# Design review: a nanobody against a Chloroflexota DUF4242 protein

The target was a DUF4242 domain-containing protein from a Chloroflexota bacterium.

Target sequence: MARFMCESYPIGIERNQLAATVDNAREIAAEMRAAGVLVNLLSSTFVPADDALFCVVEAPSDAEVISLGKRSGLQFAHVVEAFDVSTEAQTSRRE

Starting nanobody, numbered sequentially along the chain: EVQLVESGGGLVQAGGSLRLSCVASGIDIDDVHMAWYRQPPGNERDWVATISPERITYADSVKGRFTVSRDNAKNTLYLQMNSLEPEDTATYYCWDVSDDIWGQGTLVTVSS

A model of the two together, with the target as the first chain:
């Protein structure tokens, strides 16, 4: 499994409409997983100053991410493999 | 209309080799993302490999044993499977990512 940084530019969409769009994308990812296509939407962060939605998606390859974006209507303008520079902080909590 | 047809599956002994074919129509495969998935009997579908315009990536379980290639003249994607193990027993599917079209699958059975 790899992680991907995905950029979407939902210009003219209200913040509450973005939440519904992201919820729909999570439902589609769940449908894809039920069909055996491993894709997880890990996070979504909207940056109002840039009108940009950033999603972190986990999948075996970029193919699954592209399919999720197309099916969900999150038209990812940019999909690149990414690595967490603070993996210990994100993959485990200190006890 | 996009159609994908897999073939080349069959019964093979452990250590053997098979080449699977995925013939595409209605799409030119040399400029798109395609993938191979497999579904072992009674189990969930597993990712095997993805081919993109830029690169080919493989699942760790098949890396070094399986090779994806394509013949643009025949519009056909291949999966060369070497050093087959019983755990490779599955129905193998090719996937057209952009159109979300799957082939019907071809069964590979690896006997010990």
């Amino acid at each position: 499994m790899a992680r991907f940084m995905c950029e979407s530019y939902p210009i003219g969409i209200e913040r509450n409409q973005l939440a519904a769009t992201v919820d729909n994308a999570r439902e589609i990812a769940a449908e894809m997983r039920a069909a055996g296509v491993l894709v997880n939407l890990l996070s979504s962060t909207f940056v109002p100053a840039d009108d940009a939605l950033f999603c972190v998606v986990e999948a075996p390859s970029d193919a699954e991410v592209i399919s999720l974006g197309k099916r969900s209507g999150l038209q990812f303008a940019h999909v690149v493999e990414a690595f967490d520079v603070s993996t210990e902080a994100q993959t485990s909590r200190r006890e | 209309e996009v159609q994908l047809v897999e073939s080349g599956g069959g019964l093979v002994q452990a250590g053997g080799s098979l080449r699977l074919s995925c013939v595409a129509s209605g799409i030119d495969i040399d400029d798109v993302h395609m993938a191979w998935y497999r579904q072992p009997p009674g189990n969930e579908r597993d990712w095997v490999a993805t081919i993109s315009p830029e690169r080919i990536t493989y699942a760790d379980s098949v890396k070094g044993r399986f090779t994806v290639s394509r013949d643009n003249a025949k519009n056909t994607l291949y999966l060369q499977m070497n050093s087959l193990e019983p755990e490779d027993t599955a129905t193998y599917y090719c996937w057209d990512v952009s159109d979300d079209i799957w082939g019907q699958g071809t069964l590979v059975t690896v006997s010990s």

All structures and binding outcomes described here were computed, and none was measured.

## The binder's loops along the target's Asp62–Arg71 helix

Design 1 combined p.Arg55Thr in CDR2 with p.Asp100Asn in CDR3. Arg55 had grazed target Glu81, and Asp100 had formed a salt bridge with target Arg71. Predicted target engagement was reduced relative to the start. Thr55 made no lasting contact and Asn100 only brushed target Ser67 and Arg71, so the lost salt bridge was a plausible cost.

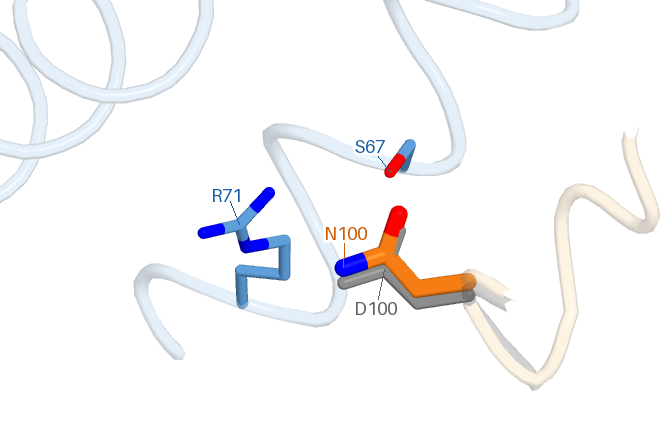
The p.Asp100Asn site beside target Ser67 and Arg71, with the old side chain gray, the new one orange and target residues blue. Only one of the repeated predictions is pictured each time, with dashes for its possible hydrogen bonds; the text follows the consensus of the predictions, so the two can differ.

Design 2 made p.Val97Ile in CDR3, where valine had rested against target Ala63 and Ser67. In summary, the prediction was a setback. Isoleucine also reached target Ile66, but the binder shifted and lost framework contacts with target Gly36 and Pro60, suggesting that the extra bulk fitted poorly.

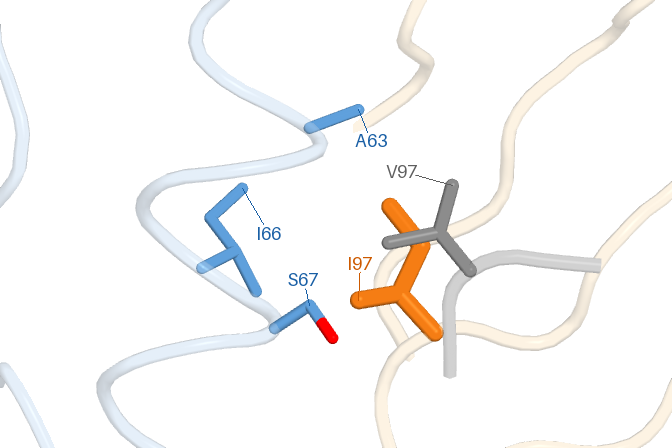
The p.Val97Ile site with target Ala63, Ile66 and Ser67.

Design 3 paired p.His33Arg in CDR1 with p.Thr50Gln in CDR2. His33 had hydrogen-bonded to target Asp62 and touched Ala63 and Ile66, while Thr50 had hydrogen-bonded to target Ser61. The model said the pair weakened the interface. Arg33 formed a salt bridge with target Asp62, which perhaps did not repay the lost Ala63 contact and Ser61 hydrogen bond.

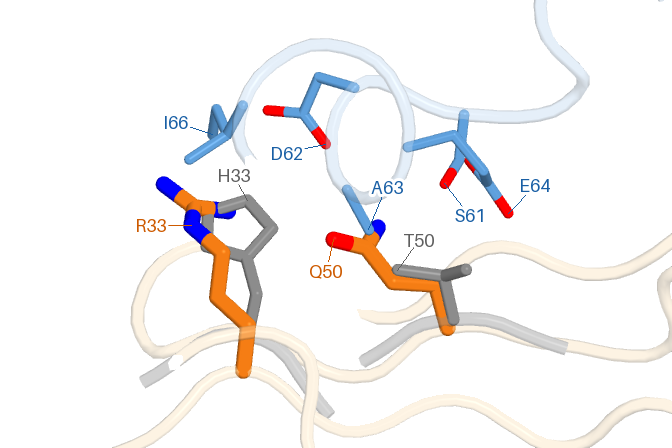
Mutations p.His33Arg and p.Thr50Gln near target Ser61, Asp62, Ala63 and Ile66.

Design 4 joined p.Val97Leu, over target Ala63 and Ser67, to p.Ser98Lys, where serine had made a backbone hydrogen bond with target Lys70. In this variant, predicted binding was far weaker than in the starting design. No reliable pose emerged, though crowding by leucine and repulsion between the lysines were possible causes.

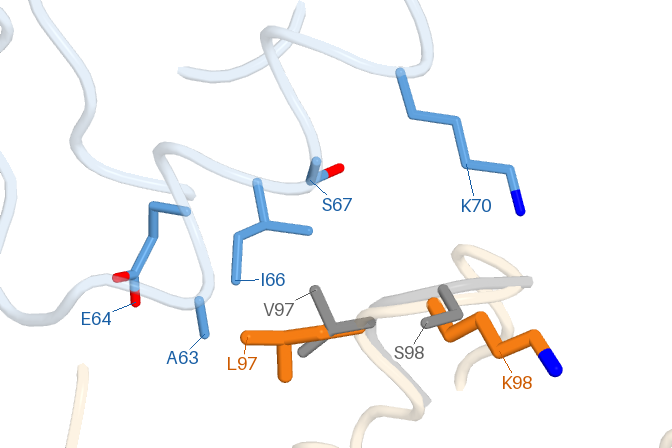
Mutations p.Val97Leu and p.Ser98Lys laid onto the earlier pose, near target Ala63, Ser67 and Lys70.

Design 5 introduced p.Thr50Tyr and p.Ser98Asp, replacing the hydrogen-bond partners of target Ser61 and Lys70. The pair pushed predicted binding upward, making this the best design so far. Tyr50 spread across target Ser61, Asp62, Ala63 and Ile66, and Asp98 formed a salt bridge with target Lys70. Binder Trp47 gained a hydrogen bond to target Ser61, and binder Arg55 a salt bridge with target Asp62. Broader packing and charge pairing could each have helped.

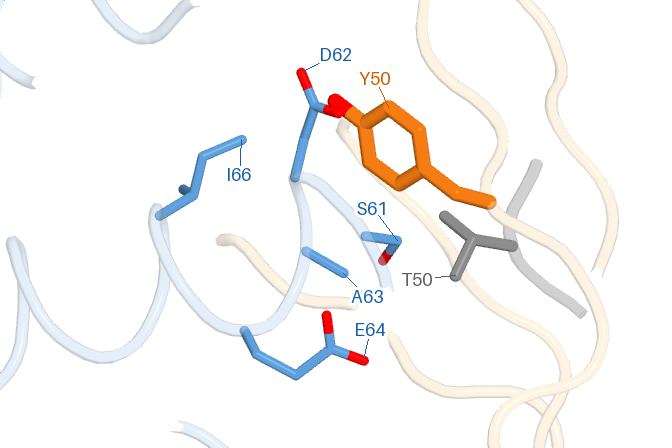
The p.Thr50Tyr site with target Ser61, Asp62, Ala63 and Ile66.

Design 6 added p.Asp100Trp, giving up the salt bridge with target Arg71. The model's call was better, and the mutation was carried forward with Tyr50 and Asp98. Tryptophan lay against target Met32, Val37 and Arg71. Covering this largely nonpolar patch with a broad ring probably outweighed the lost charge pair.

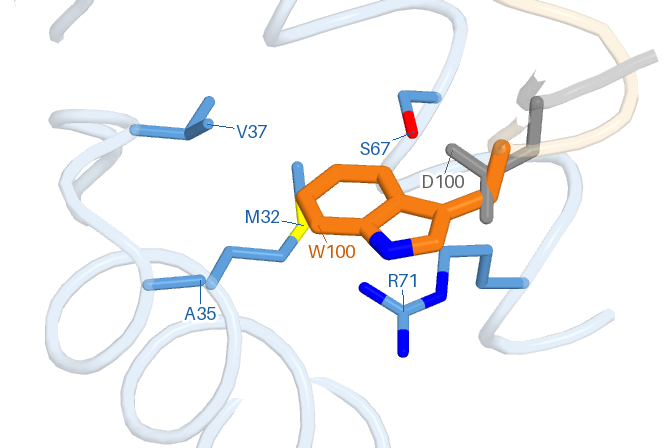
The p.Asp100Trp site with target Met32, Ala35, Val37 and Arg71.

## CDR2 and CDR3 around target Ala63, Ile66 and Lys70

Design 7 carried p.Tyr50Glu and p.Asp98Asn. Tyr50 had covered target Asp62, Ala63 and Ile66, and Asp98 had paired with target Lys70. Modelled engagement was greatly reduced relative to design 6, with no dependable pose. Placing an acid near target Asp62 and neutralizing the partner of Lys70 may both have hurt.

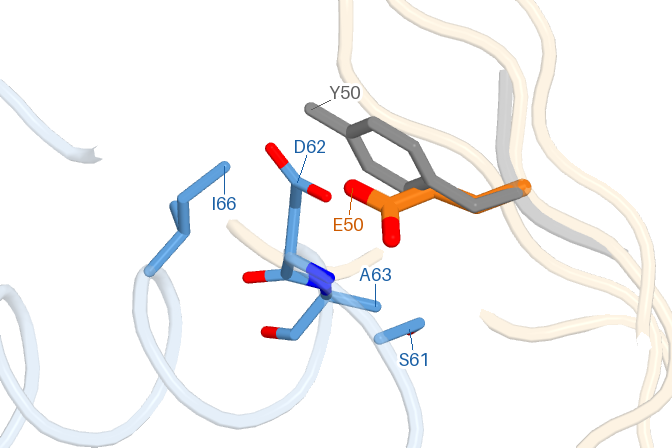
Mutation p.Tyr50Glu laid onto the earlier pose, near target Ser61, Asp62, Ala63 and Ile66.

Design 8 used p.Tyr50His and p.Trp100Met, changing the rings that lay on the target's helix near Ala63 and its patch at Met32, Val37 and Arg71. The prediction amounted to a large setback. The binder could not be placed with confidence, possibly because both replacements offered less packing surface.

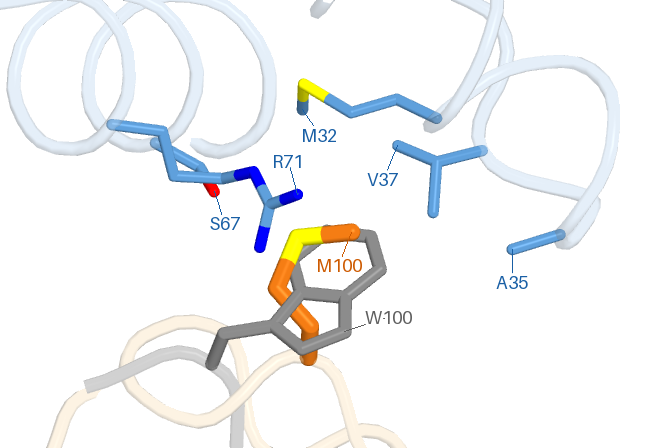
The p.Trp100Met site with target Met32, Ala35, Val37 and Arg71.

Design 9 made p.Val97Ala, trimming a side chain that by then touched target Ala63, Ile66 and Ser67. According to the model, this weakened the interface. Alanine kept the Ala63 contact and made a backbone hydrogen bond to target Ser67, but neither it nor binder Tyr50 touched target Ile66. Looser packing in this tyrosine-bearing design was a possible reason.

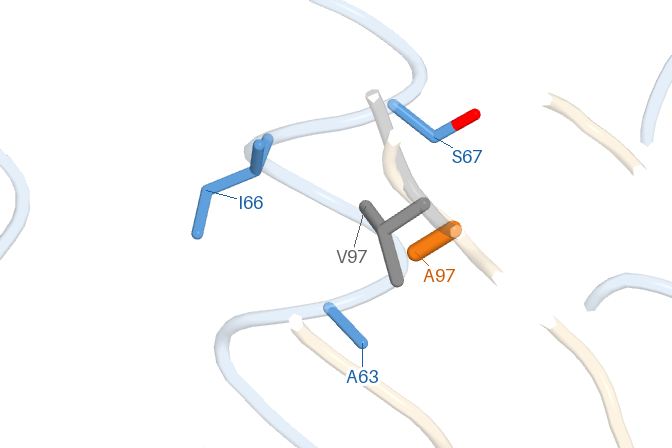
The p.Val97Ala site with target Ala63, Ile66 and Ser67.

Design 10 placed p.Thr57Asp at a CDR2 position with no persistent target contact. In this variant, computed binding was far weaker than in the best design so far, and the pose was uncertain. The contacts did not explain the drop, although added negative charge near target Asp62 might have contributed.

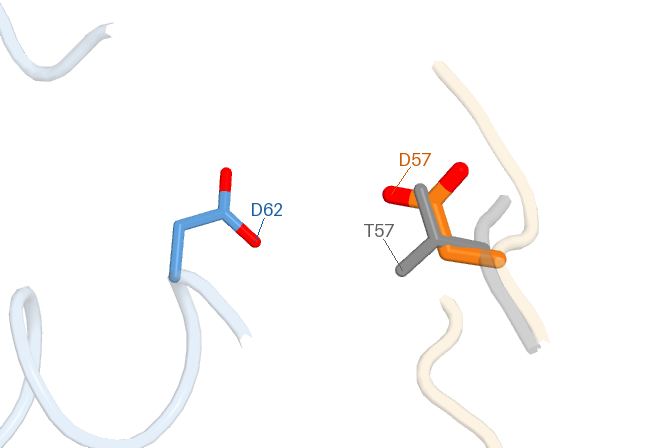
The p.Thr57Asp site with target Asp62.

Design 11 combined p.Val97Met and p.Asp98Met, at residues that had met target Ala63, Ile66, Ser67 and Lys70. Together they pushed predicted binding sharply downward, leaving no trustworthy pose. A long side chain at 97 may have crowded the helix, and methionine at 98 could not form a salt bridge.

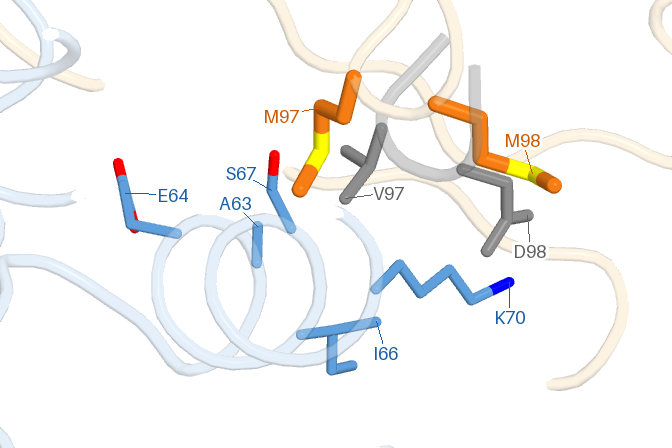
Mutations p.Val97Met and p.Asp98Met near target Ala63, Ile66, Ser67 and Lys70.

Design 12 applied p.Tyr50Trp and p.Val97Leu, enlarging two residues that both touched target Ala63 and Ile66. The computed verdict was far worse. The model settled on no pose, perhaps because this stretch of helix left too little room for the added bulk.

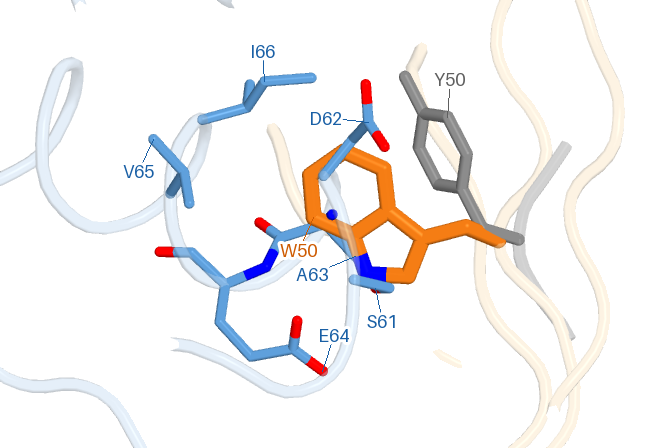
Mutation p.Tyr50Trp laid onto the earlier pose, beside target Ser61 through Ile66.

Design 13 shrank the same neighbors of target Ala63 and Ile66 through p.Tyr50Thr and p.Val97Ala. Predicted engagement improved relative to design 6, and this became the best design so far. Thr50 regained its hydrogen bond to target Ser61, Ala97 made a backbone hydrogen bond to target Ser67, and binder His33 again touched target Ala63. Design 9 had differed from this one only in having Tyr50, so threonine was favored when alanine occupied 97. The two small residues may have let the helix seat more closely.

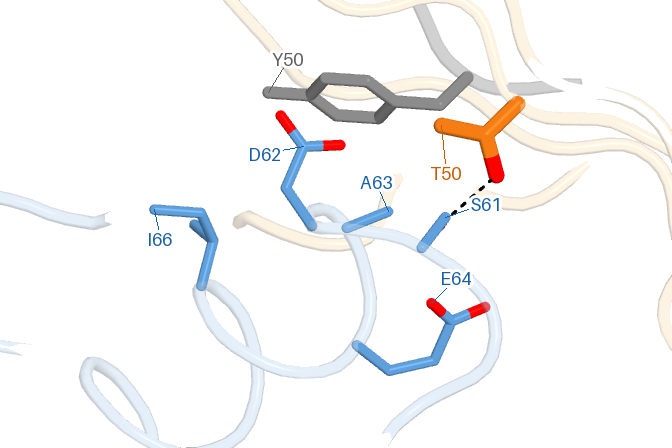
The p.Tyr50Thr site with target Ser61, Asp62, Ala63 and Ile66.

## The rim near target Asp62 and the CDR3 contact surface

Design 14 made p.Glu54Asn in CDR2, where glutamate had sat near the like-charged target Asp62. Overall, the predicted change was neutral, and design 13 was retained. Asn54 made no stable contact, suggesting that any repulsion there had cost little.

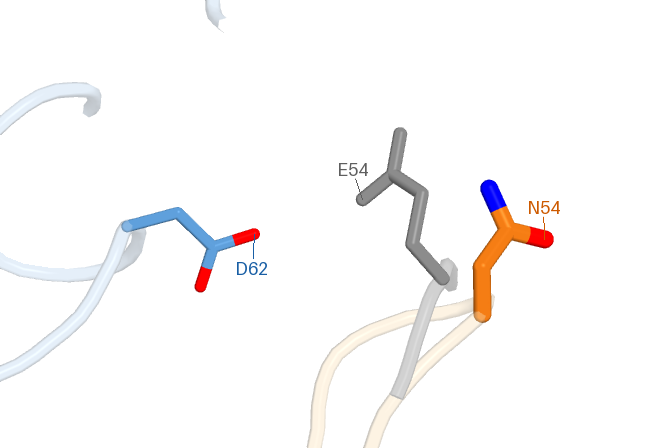
The p.Glu54Asn site with target Asp62.

Design 15 paired p.His33Phe with p.Trp100Ile. His33 had touched target Asp62, Ala63 and Ile66, and Trp100 had covered target Met32, Ala35, Val37 and Arg71. The model said the pair greatly weakened the interface. Phe33 kept the histidine's partners, whereas Ile100 lost target Ala35 and Val37. That pointed toward the missing tryptophan, although neither mutation was tested alone.

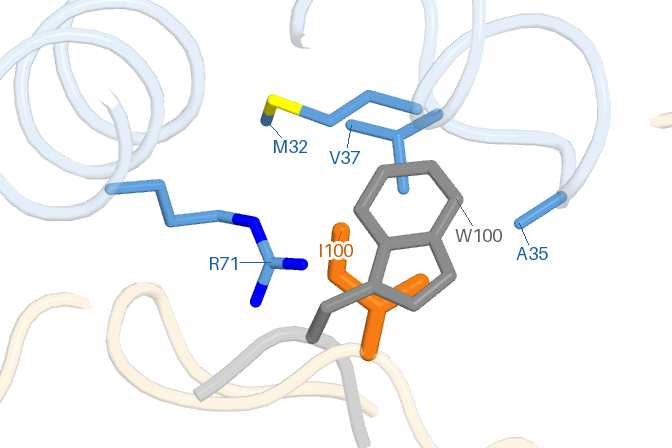
Mutation p.Trp100Ile, with the old binder laid onto the new pose, near target Met32, Ala35, Val37 and Arg71.

Design 16 introduced p.Ser52Thr at a CDR2 residue that had only grazed target Asp62. In this variant, predicted binding was about as strong as in design 13, which stayed in place. Threonine made the same marginal contact, so its extra methyl group apparently added little.

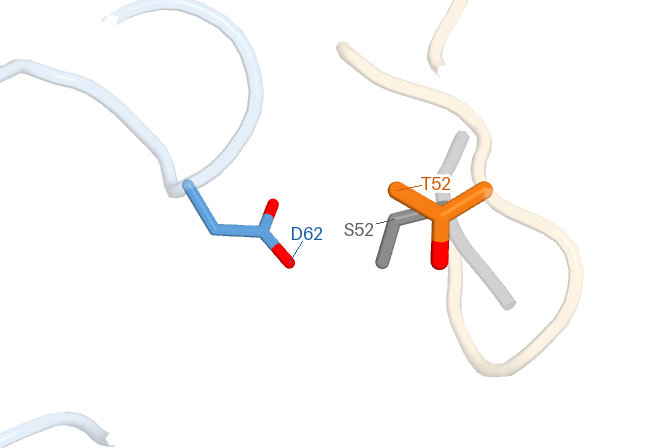
The p.Ser52Thr site with target Asp62.

Design 17 combined p.Ser52Ala, at that marginal contact, with p.Ala97Thr, where alanine had met target Ala63 and Ser67. The mutations drove modelled binding steeply downward. Ala52 lost touch with the target and Thr97 reached target Ile66, while binder Asp98 and Trp100 lost packing against target Lys70 and Val37, respectively. The branched threonine may have displaced its CDR3 neighbors, but a cost from Ala52 could not be excluded.

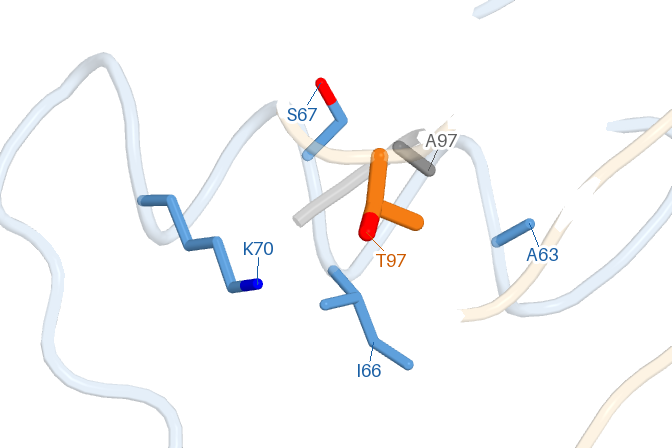
The p.Ala97Thr site with target Ala63, Ile66, Ser67 and Lys70.

Design 18 carried p.Ala97Gly and p.Asp98Tyr, removing the methyl group on target Ala63 and the charge paired with target Lys70. The model's call was far worse. Gly97 scarcely met the helix, Tyr98 lay on target Lys70 and Arg71 without a salt bridge, and binder Trp100 left target Val37. A more flexible loop and lost charge pairing were both plausible causes.

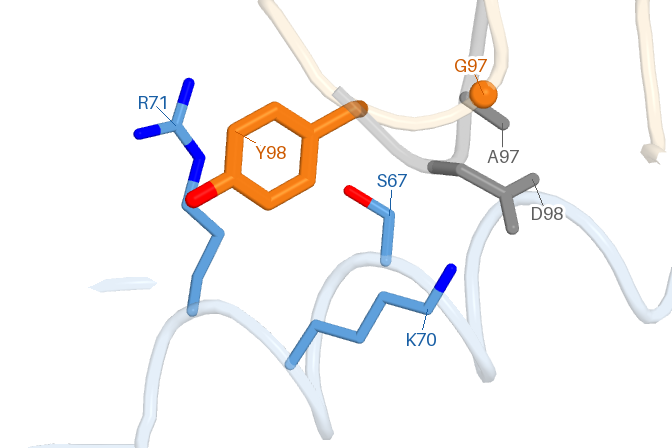
Mutations p.Ala97Gly and p.Asp98Tyr, with the old binder laid onto the new pose, near target Ser67, Lys70 and Arg71.

Design 19 joined p.Trp95His to p.Asp98Tyr. Trp95 in CDR3 had spanned target Val37, Ala63, Glu64 and Ser67, while Asp98 had paired with target Lys70. Predicted engagement was greatly reduced relative to the best design so far. His95 held no steady contact, and Tyr98 rested on target Ile66 and Lys70. Binder Asp99 took over the salt bridge, so lost tryptophan packing seemed a likely contributor, though it was not isolated.

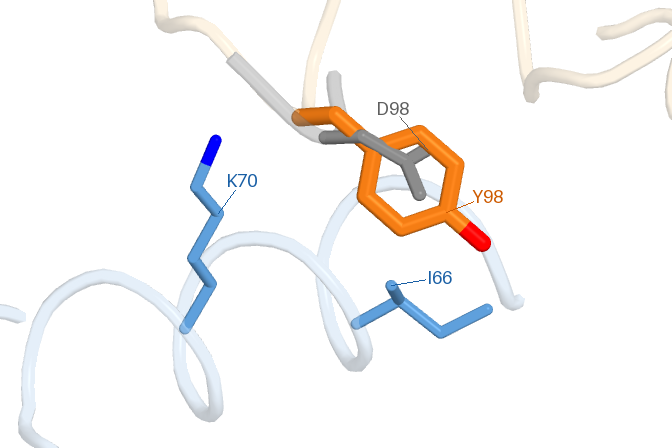
The p.Asp98Tyr site with target Ile66 and Lys70.

## The interface as a whole

Design 13 was the best overall, with a confidently modelled interface and far better predicted binding than the start. Its net mutations were p.Val97Ala, p.Ser98Asp and p.Asp100Trp.

Final sequence: EVQLVESGGGLVQAGGSLRLSCVASGIDIDDVHMAWYRQPPGNERDWVATISPERITYADSVKGRFTVSRDNAKNTLYLQMNSLEPEDTATYYCWDADDWIWGQGTLVTVSS

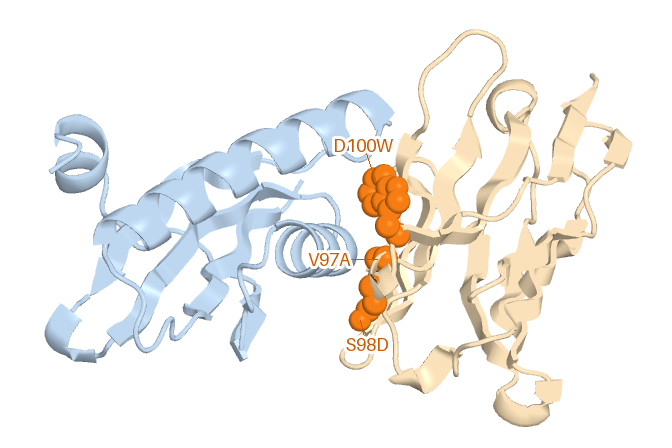
The whole final complex, with the target pale blue, the binder pale orange and side chains that differ from the start as orange spheres.

The predictions favored large aromatic side chains around target Val37. Binder Trp100 covered the patch formed with target Met32, Ala35 and Arg71, and was the only gain made by a lone mutation. Binder Trp95 reached from Val37 to the neighboring helix. In the framework, Tyr37 and Trp102 also touched target Val37, and Trp47 rested on target Pro60 and Ser61, but these were never varied.

Along the helix, the predictions favored keeping binder His33 over target Asp62, Ala63 and Ile66, an acid at 98 opposite target Lys70, and a small hydrogen-bonding Thr50 together with Ala97. Positions 50 and 97 were best judged as a pair, since alanine fared worse than valine alongside Tyr50.

The model disfavored an acid at binder position 57, along with designs that had glycine, threonine or anything larger than valine at 97, or that replaced Trp95, Asp98 or Trp100. Most of those warnings came from paired mutations, leaving individual blame uncertain. Mild changes at binder positions 52 and 54 were tolerated but brought no predicted gain.